Mutations in a helical minibinder against ribosome maturation factor RimM

A loop phenylalanine, close to a strand lysine, marks a largely nonpolar site on ribosome maturation factor RimM from Flavobacteriales. The target, which may be one domain of the protein, is paired here with a 77-residue minibinder. None of these binders has been made or assayed, so every structure and binding effect is a prediction.

Target sequence: MDISTDKKDFFLFAFIHPKSNFKGDIKIKVINNYNIDFKSVTTIFIEEDNILIPYKLKNIKRFNKNNLTLIIDDINTELKAHQLFSKKCFLPKRLLPERKGIDFYDFQVKGFVVIDKNKKKIGTIVEIIEKPFQSLMVVNTNLKEILIPIHQDIVLNVSHTKKEIQVELPNNFFNLF

Starting binder: DSRTDALEYILNILKKYEDDREEAIEALEPFYEELYEKGDSDHTIVFIFISIIIFWIEEGTDAEKLISKLKAFIEEQ

In silico complex, binder last:
């Protein structure tokens, strides 16, 4: 069991609302869903003073897509819950299903080099903007930030070993920016 | 050509809904979905434009600025 407190092995999952019921149930707003099966989650990690502290869950209740109620062992009063208000919740990256090809997680490709079809450097990935239909790569070039859609006709290759993404962009693409 | 016609269509939507960000997106999304499903390489640049333009509208970029960018691009074709 990898329960390390090293943040690089975890991803930011949710933010704790500054409100609970009298039983100490914790409401959280999900930031990164990643399509996780919550039935398999028995421990959540809450950041306290830059350290990830494990809390064992009794139950998770889904209120809607972005809001969950956590019932946490030993957090059974409003006073105890108050100590967790507004803190960040993390989960281990090992819980995430595998993604392949152009279906990647944002944290997997941040810092990757983007190259054109002739292997010339375009820039470096700073961020992935997730959209329901079409996600975008934010790429920092030498001059400016550009947006490259993650689409099968644009992304030619993803190499995790070389930390590179190869793209084919239409003529005059950079004039947009 | 059909590529320029598509870009002009996008431009007209931006002008029509200059003051209504949500209506602009709602008008653009069906066209965006149509282009996505076609997968036509001749329209790849139009598809790229729409995806980026929708993002810029969501981020609050002024409609005047988007119209100016698109006009300049159409003129360079």
């Amino acid at each position: 069991m990898d329960i390390s407190t090293d943040k690089k092995d975890f991803f930011l999952f949710a933010f704790i609302h500054p409100k609970s019921n009298f039983k100490g149930d914790i409401k959280i707003k999900v930031i990164n869903n990643y399509n996780i099966d919550f039935k398999s989650v028995t421990t959540i990690f809450i950041e306290e003073d830059n350290i990830l502290i494990p809390y064992k869950l009794k139950n998770i209740k889904r209120f809607n897509k972005n809001n969950l109620t956590l019932i946490i062992d030993d957090i059974n009063t409003e006073l105890k819950a108050h100590q967790l208000f507004s803190k960040k919740c993390f989960l281990p990256k090992r819980l995430l299903p595998e993604r392949k090809g152009i279906d990647f997680y944002d944290f997997q490709v941040k810092g990757f080099v983007v190259i054109d079809k002739n292997k010339k450097k375009i820039g470096t990935i700073v961020e992935i903007i997730e959209k329901p239909f079409q996600s975008l790569m934010v790429v920092n070039t030498n001059l400016k930030e550009i947006l490259i859609p993650i689409h099968q006709d644009i992304v030619l290759n993803v190499s995790h070993t070389k930390k590179e993404i190869q793209v084919e962009l239409p003529n005059n693409f950079f004039n947009l920016f | 050509d059909s590529r320029t016609d598509a870009l002009e269509y996008i431009l007209n939507i931006l002008k029509k809904y200059e003051d209504d960000r949500e209506e602009a997106i709602e008008a653009l999304e069906p066209f965006y979905e149509e282009l996505y499903e076609k997968g036509d390489s001749d329209h790849t640049i139009v598809f790229i434009f729409i995806s980026i333009i929708i993002f810029w509208i969501e981020e609050g970029t002024d409609a005047e600025k988007l119209i100016s960018k698109l006009k300049a691009f159409i003129e360079e074709q």

In the starting model, binder helix 3 lies across the site, with helix 2 beside the target's Phe133 and helix 4 beside its Asn172, Asn175 and Leu176. Below, residues numbered above 100 belong to the target and all others to the binder. Each design mutates the running best and is compared with it.

Design 1. With F49V and E76L, the modelled interface improves greatly. In helix 3, Phe49 rests against the target's Leu176, whereas valine only grazes it, and Ile52 now reaches that leucine. In helix 4, Leu76 replaces the glutamate's hydrogen bond to Asn175 with side-chain packing. A smaller residue at 49 may let the helix settle differently, and removing a charge may suit this surface, but the effects cannot be separated. Both mutations enter the running best.

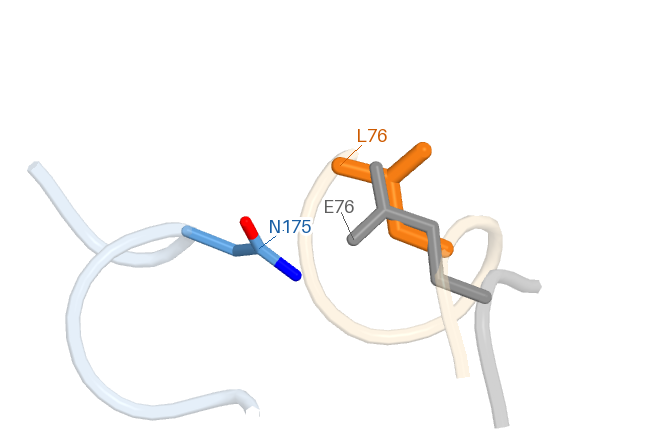
E76L beside target Asn175, with the old side chain gray, the new one orange and target residues blue. Dashes in these pictures mark polar contacts in a single prediction; some don't hold up in repeat predictions, and the text doesn't count them.

Design 2. W56H with Q77R scores far below the running best. Trp56 in helix 3 covers the target's Leu147, Leu176 and Phe177, while the smaller, more polar histidine only brushes Leu147. At the binder's C terminus, arginine loses the hydrogen bond and packing that Gln77 has with Asn172. Ile53 and Lys69 come to touch Phe177, evidently without making up for these losses. Neither mutation is kept.

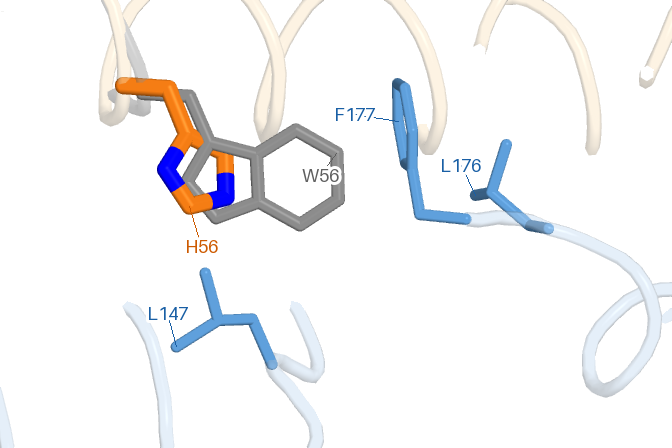
W56H with target Leu147, Leu176 and Phe177.

Design 3. The helix 3 pair F47Q and I48Q is predicted to bind far worse. Beforehand, Phe47 meets the target's Gln134, His151 and Ile154, and Ile48 sits among Pro149, Ile154, Pro170 and Phe173. Afterwards the binder cannot be placed reliably, so the new contacts are unknown. Polar amides are probably poor substitutes on so hydrophobic a surface, and both are discarded.

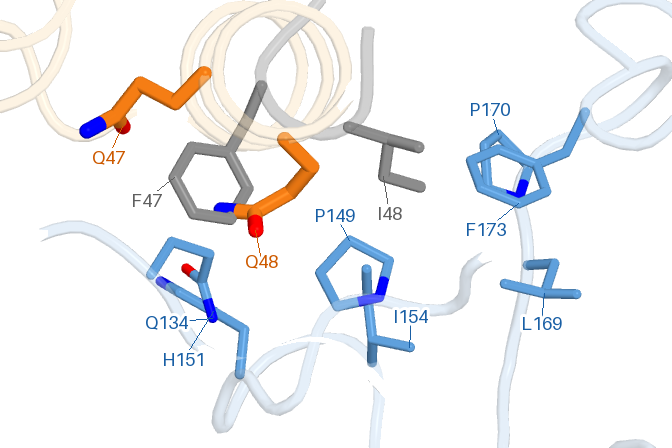
F47Q and I48Q with target Gln134, Pro149, His151, Ile154, Pro170 and Phe173.

Design 4. I25V and Y36F, both in helix 2, leave the ranking about level. Position 25 has no lasting target contact with either side chain. Phe36 keeps the tyrosine's contact with His151 and adds Phe133, while Tyr32 slips away from Gln134. The Tyr36 hydroxyl seems dispensable in this background, but the running best stays as it is.

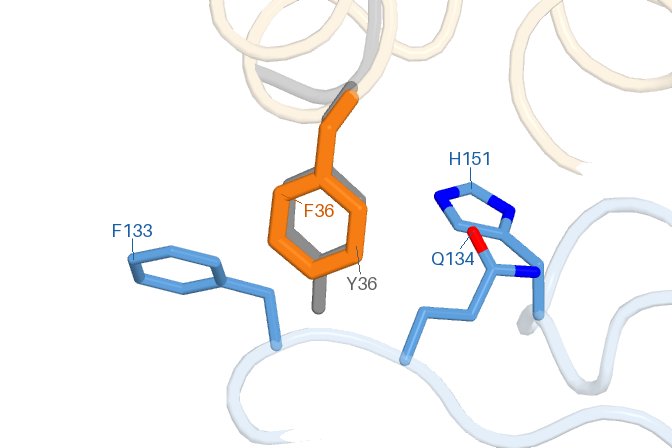
Y36F with target Phe133, Gln134 and His151.

Design 5. T44I is predicted to be helpful. Thr44 in helix 3 touches the target's Pro170, and isoleucine extends that contact to Ile154. Exchanging a hydroxyl for more hydrocarbon plausibly covers these nonpolar residues better. Elsewhere, Ser51 gains a backbone hydrogen bond with Gln134, Phe47 leaves Gln134, and the salt bridge to Lys131 passes from Glu58 to Glu59. Ile44 is carried forward.

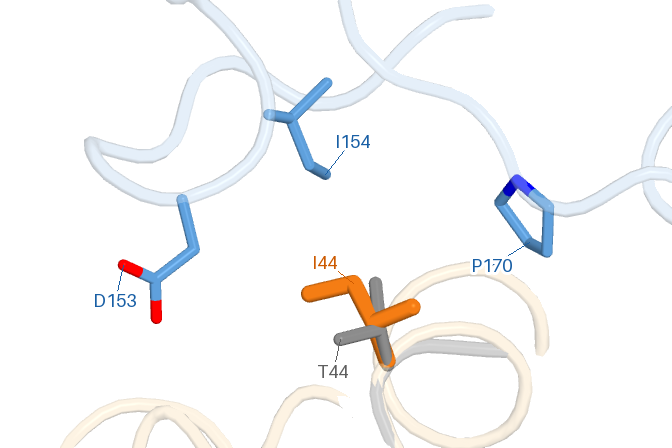
T44I with target Asp153, Ile154 and Pro170.

Design 6. Under F47M and E58L, both in helix 3, the modelled interface deteriorates sharply. Methionine retains the target's His151 but loses the contact that the Phe47 ring makes with Ile154. Glu58 only skims Lys131 and Phe133, and leucine holds neither. Ile44 also shifts from Pro170 toward Asp153. The lost ring is a plausible cause, though removing an acid near Lys131 may contribute, and neither mutation is adopted.

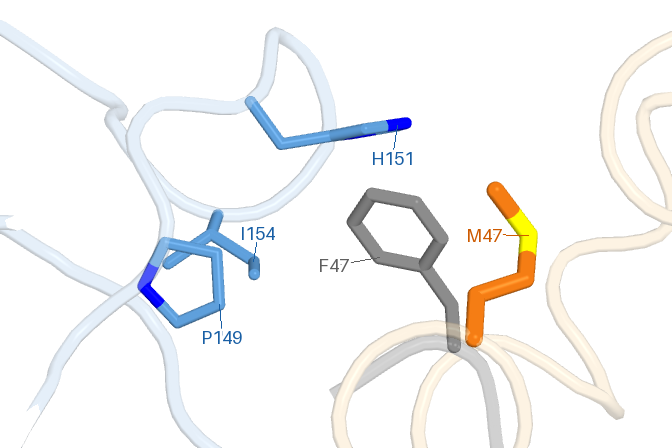
F47M with target Pro149, His151 and Ile154.

Design 7. I44G with E59Q ranks far worse. Glycine has no side chain to offer the target's Ile154 and Pro170, and it generally destabilizes helices. Further along helix 3, neutral Gln59 gives up the salt bridge to Lys131. Because Glu58 takes that bridge over, position 44 is the likelier source of the decline. Both mutations are dropped.

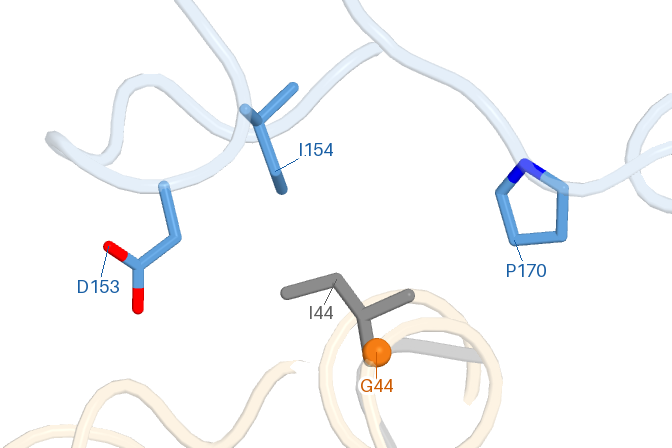
I44G with target Asp153, Ile154 and Pro170.

Design 8. I44T and V49Q together score far below the running best. Ile44 had covered the target's Ile154 and Pro170, and Val49 lay at the edge of Leu176, but the mutant has no dependable binding geometry. Thr44 alone would simply restore design 1, which does dock. This points to Gln49, whose polar amide may be unwelcome near Leu176 or against the binder's own core. The pair is not retained.

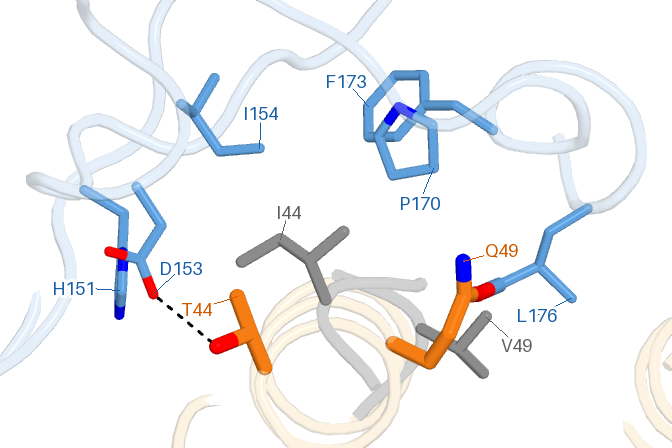
I44T and V49Q with target Ile154, Pro170, Phe173 and Leu176.

Design 9. E33Q with E58D is predicted to bind better. In helix 2, Glu33 has no persistent target contact, and glutamine lightly touches Phe133. In helix 3, Asp58 forms a salt bridge with Lys131, which Glu58 only brushes, while Glu59 keeps its own bridge. The shorter acid may be better placed for the lysine, although the neutralized position 33 could share the credit. Both join the running best.

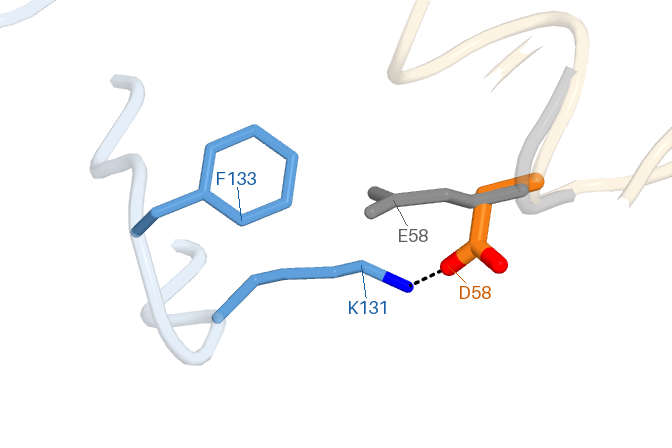
E58D with target Lys131 and Phe133.

Design 10. H43G with I48V ranks worse. Loop position 43 stays clear of the target as either residue. Val48 touches the same Pro149, Ile154, Pro170 and Phe173 as isoleucine, and Ile45 loses Asn172. The contacts explain little here, though the shorter valine may fit more loosely or glycine may make the loop more flexible. Neither is carried forward.

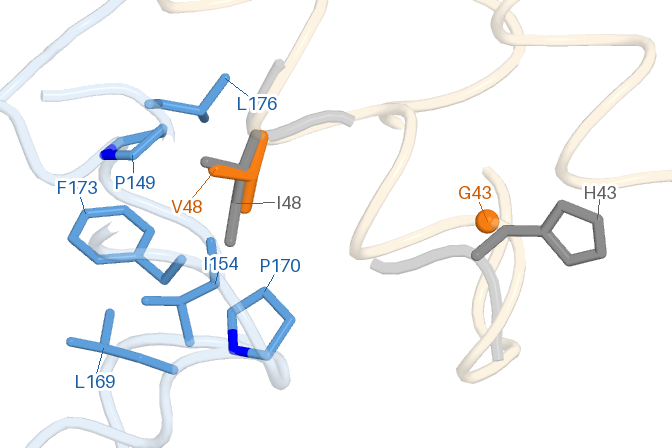
H43G and I48V with target Pro149, Ile154, Pro170 and Phe173.

Design 11. Combining F47I and I48V is predicted to be very harmful. Phe47 lies against the target's His151 and Ile154, whereas isoleucine only skims Gln134 and His151. Val48 keeps Pro149, Pro170 and Phe173 but also lets go of Ile154. Shrinking these neighbours together appears to leave Ile154 poorly covered, and Tyr36 loses its backbone hydrogen bond with His151 as well. The running best is unchanged.

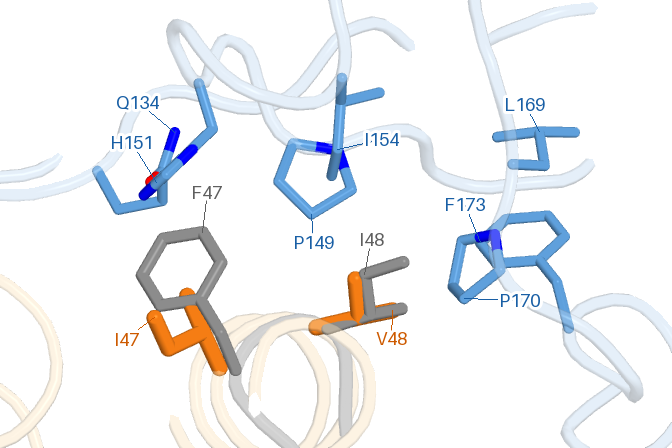
F47I and I48V with target Gln134, Pro149, His151, Ile154, Pro170 and Phe173.

Design 12. S51A is predicted to be harmless, with no clear gain. In mid-helix 3, alanine keeps the serine's contact with the target's Pro149 but loses the backbone hydrogen bond with Gln134. Tyr32 now hydrogen bonds to Gln134 and Ile45 reaches Phe173, which may compensate. Either small side chain seems to fit, and Ser51 stays.

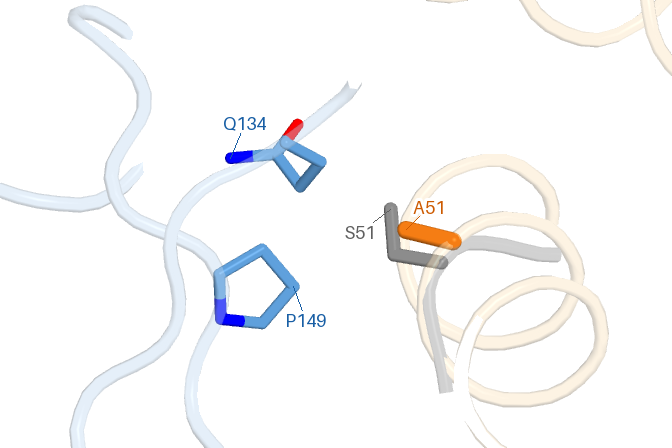
S51A with target Gln134 and Pro149.

Design 13. With I45A and E59L, the modelled interface deteriorates. Ile45 in helix 3 spans the target's Pro170 and Asn172, but alanine reaches only the proline. Leu59 cannot make the glutamate's salt bridge to Lys131. Ile44 also leaves Pro170, and Gln77 loses its hydrogen bond to Asn172. Lost packing and lost charge pairing could each be responsible, and both mutations are set aside.

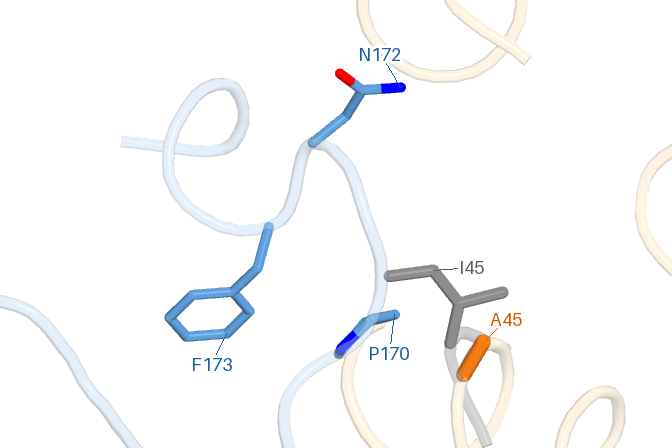
I45A with target Pro170, Asn172 and Phe173.

Design 14. I48V paired with F73K scores far below the running best. Ile48 had filled the space among the target's Pro149, Ile154, Pro170 and Phe173, and Phe73 in helix 4 had covered Asn172, Asn175 and Leu176. The mutant's placement is too uncertain to assign contacts. Since Val48 still docks in designs 10 and 11, replacing the ring with a charged lysine probably adds much of the damage. Neither change is kept.

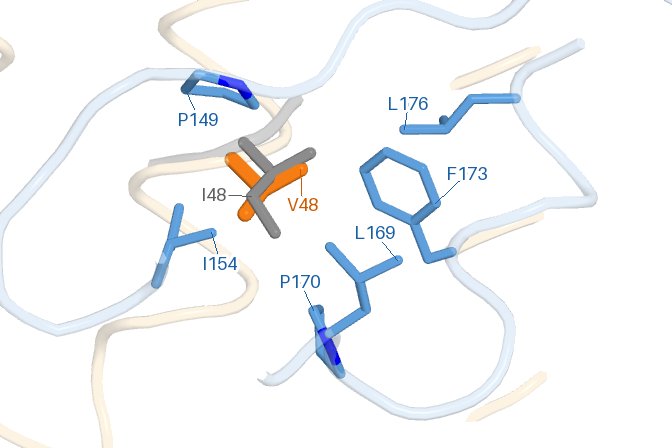
I48V with target Pro149, Ile154, Pro170 and Phe173.

Design 15. Y32L with I45T ranks about the same. In helix 2, leucine stays against the target's Phe133 but lacks the tyrosine's hydrogen bond to that backbone and its contact with Gln134. Thr45 keeps Pro170 and loses Asn172. Phe47 and Ser51 now lie against Gln134, perhaps offsetting the losses. Both positions appear fairly tolerant, and the running best keeps Tyr32 and Ile45.

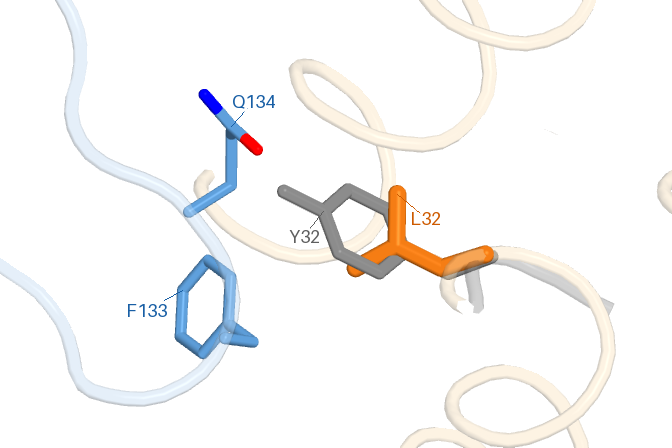
Y32L with target Phe133 and Gln134.

Design 16. F47I on its own is predicted to bind worse. Isoleucine makes only glancing contact with the target's His151 and none with Ile154, both of which phenylalanine covers. Tyr36 and Ser51 lose their backbone hydrogen bonds, and Ile44 leaves Pro170. Hydrophobicity alone seems insufficient here without the ring's reach and shape. The steeper fall in design 11 suggests that I48V carries a cost of its own. Phe47 is retained.

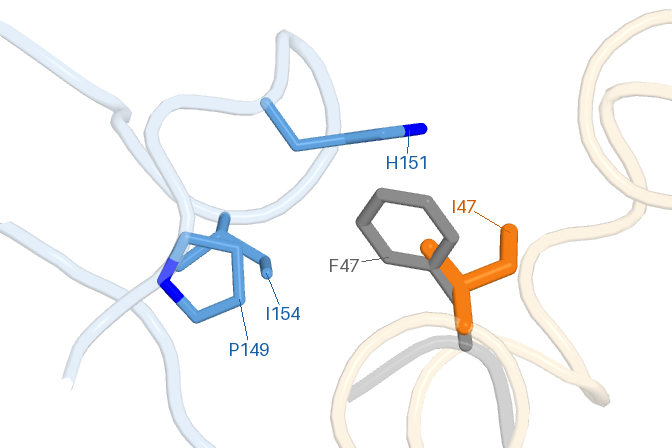
F47I with target Pro149, His151 and Ile154.

The overall best is design 9, which carries E33Q, T44I, F49V, E58D and E76L. It ranks far better than the start, and its interface is modelled with confidence.

Final binder: DSRTDALEYILNILKKYEDDREEAIEALEPFYQELYEKGDSDHIIVFIVISIIIFWIDEGTDAEKLISKLKAFIELQ

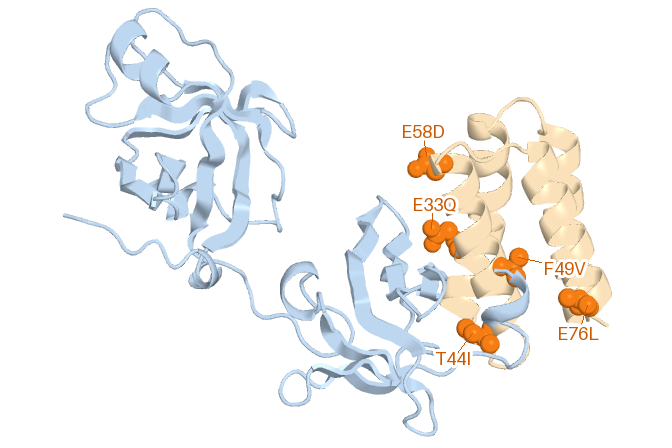
The whole final complex, with the target pale blue, the binder pale orange and side chains that differ from the start as orange spheres.

The predictions favor a hydrophobic face on binder helix 3. The clearest preferences, each seen in a single mutation, are isoleucine over threonine at 44, against the target's Ile154 and Pro170, and phenylalanine over isoleucine at 47, against His151 and Ile154. Paired mutations support isoleucine at 48 among Pro149, Ile154, Pro170 and Phe173, tryptophan at 56 over Leu147, Leu176 and Phe177, and phenylalanine at 73 beside Leu176. Ile52 and Phe55 extend this face across Leu147 but are never varied.

Around that core, the models favor Asp58 and Glu59 facing the target's Lys131, and the combination of Val49 near Leu176 with Leu76 against Asn175. Position 51 accepts serine or alanine, and positions 25, 32, 36 and 45 tolerate some substitution. The changes to avoid, on these predictions, are smaller or polar side chains at 44, 47, 48, 56 and 73, glutamine at 49 and, less certainly, loss of the acids beside Lys131.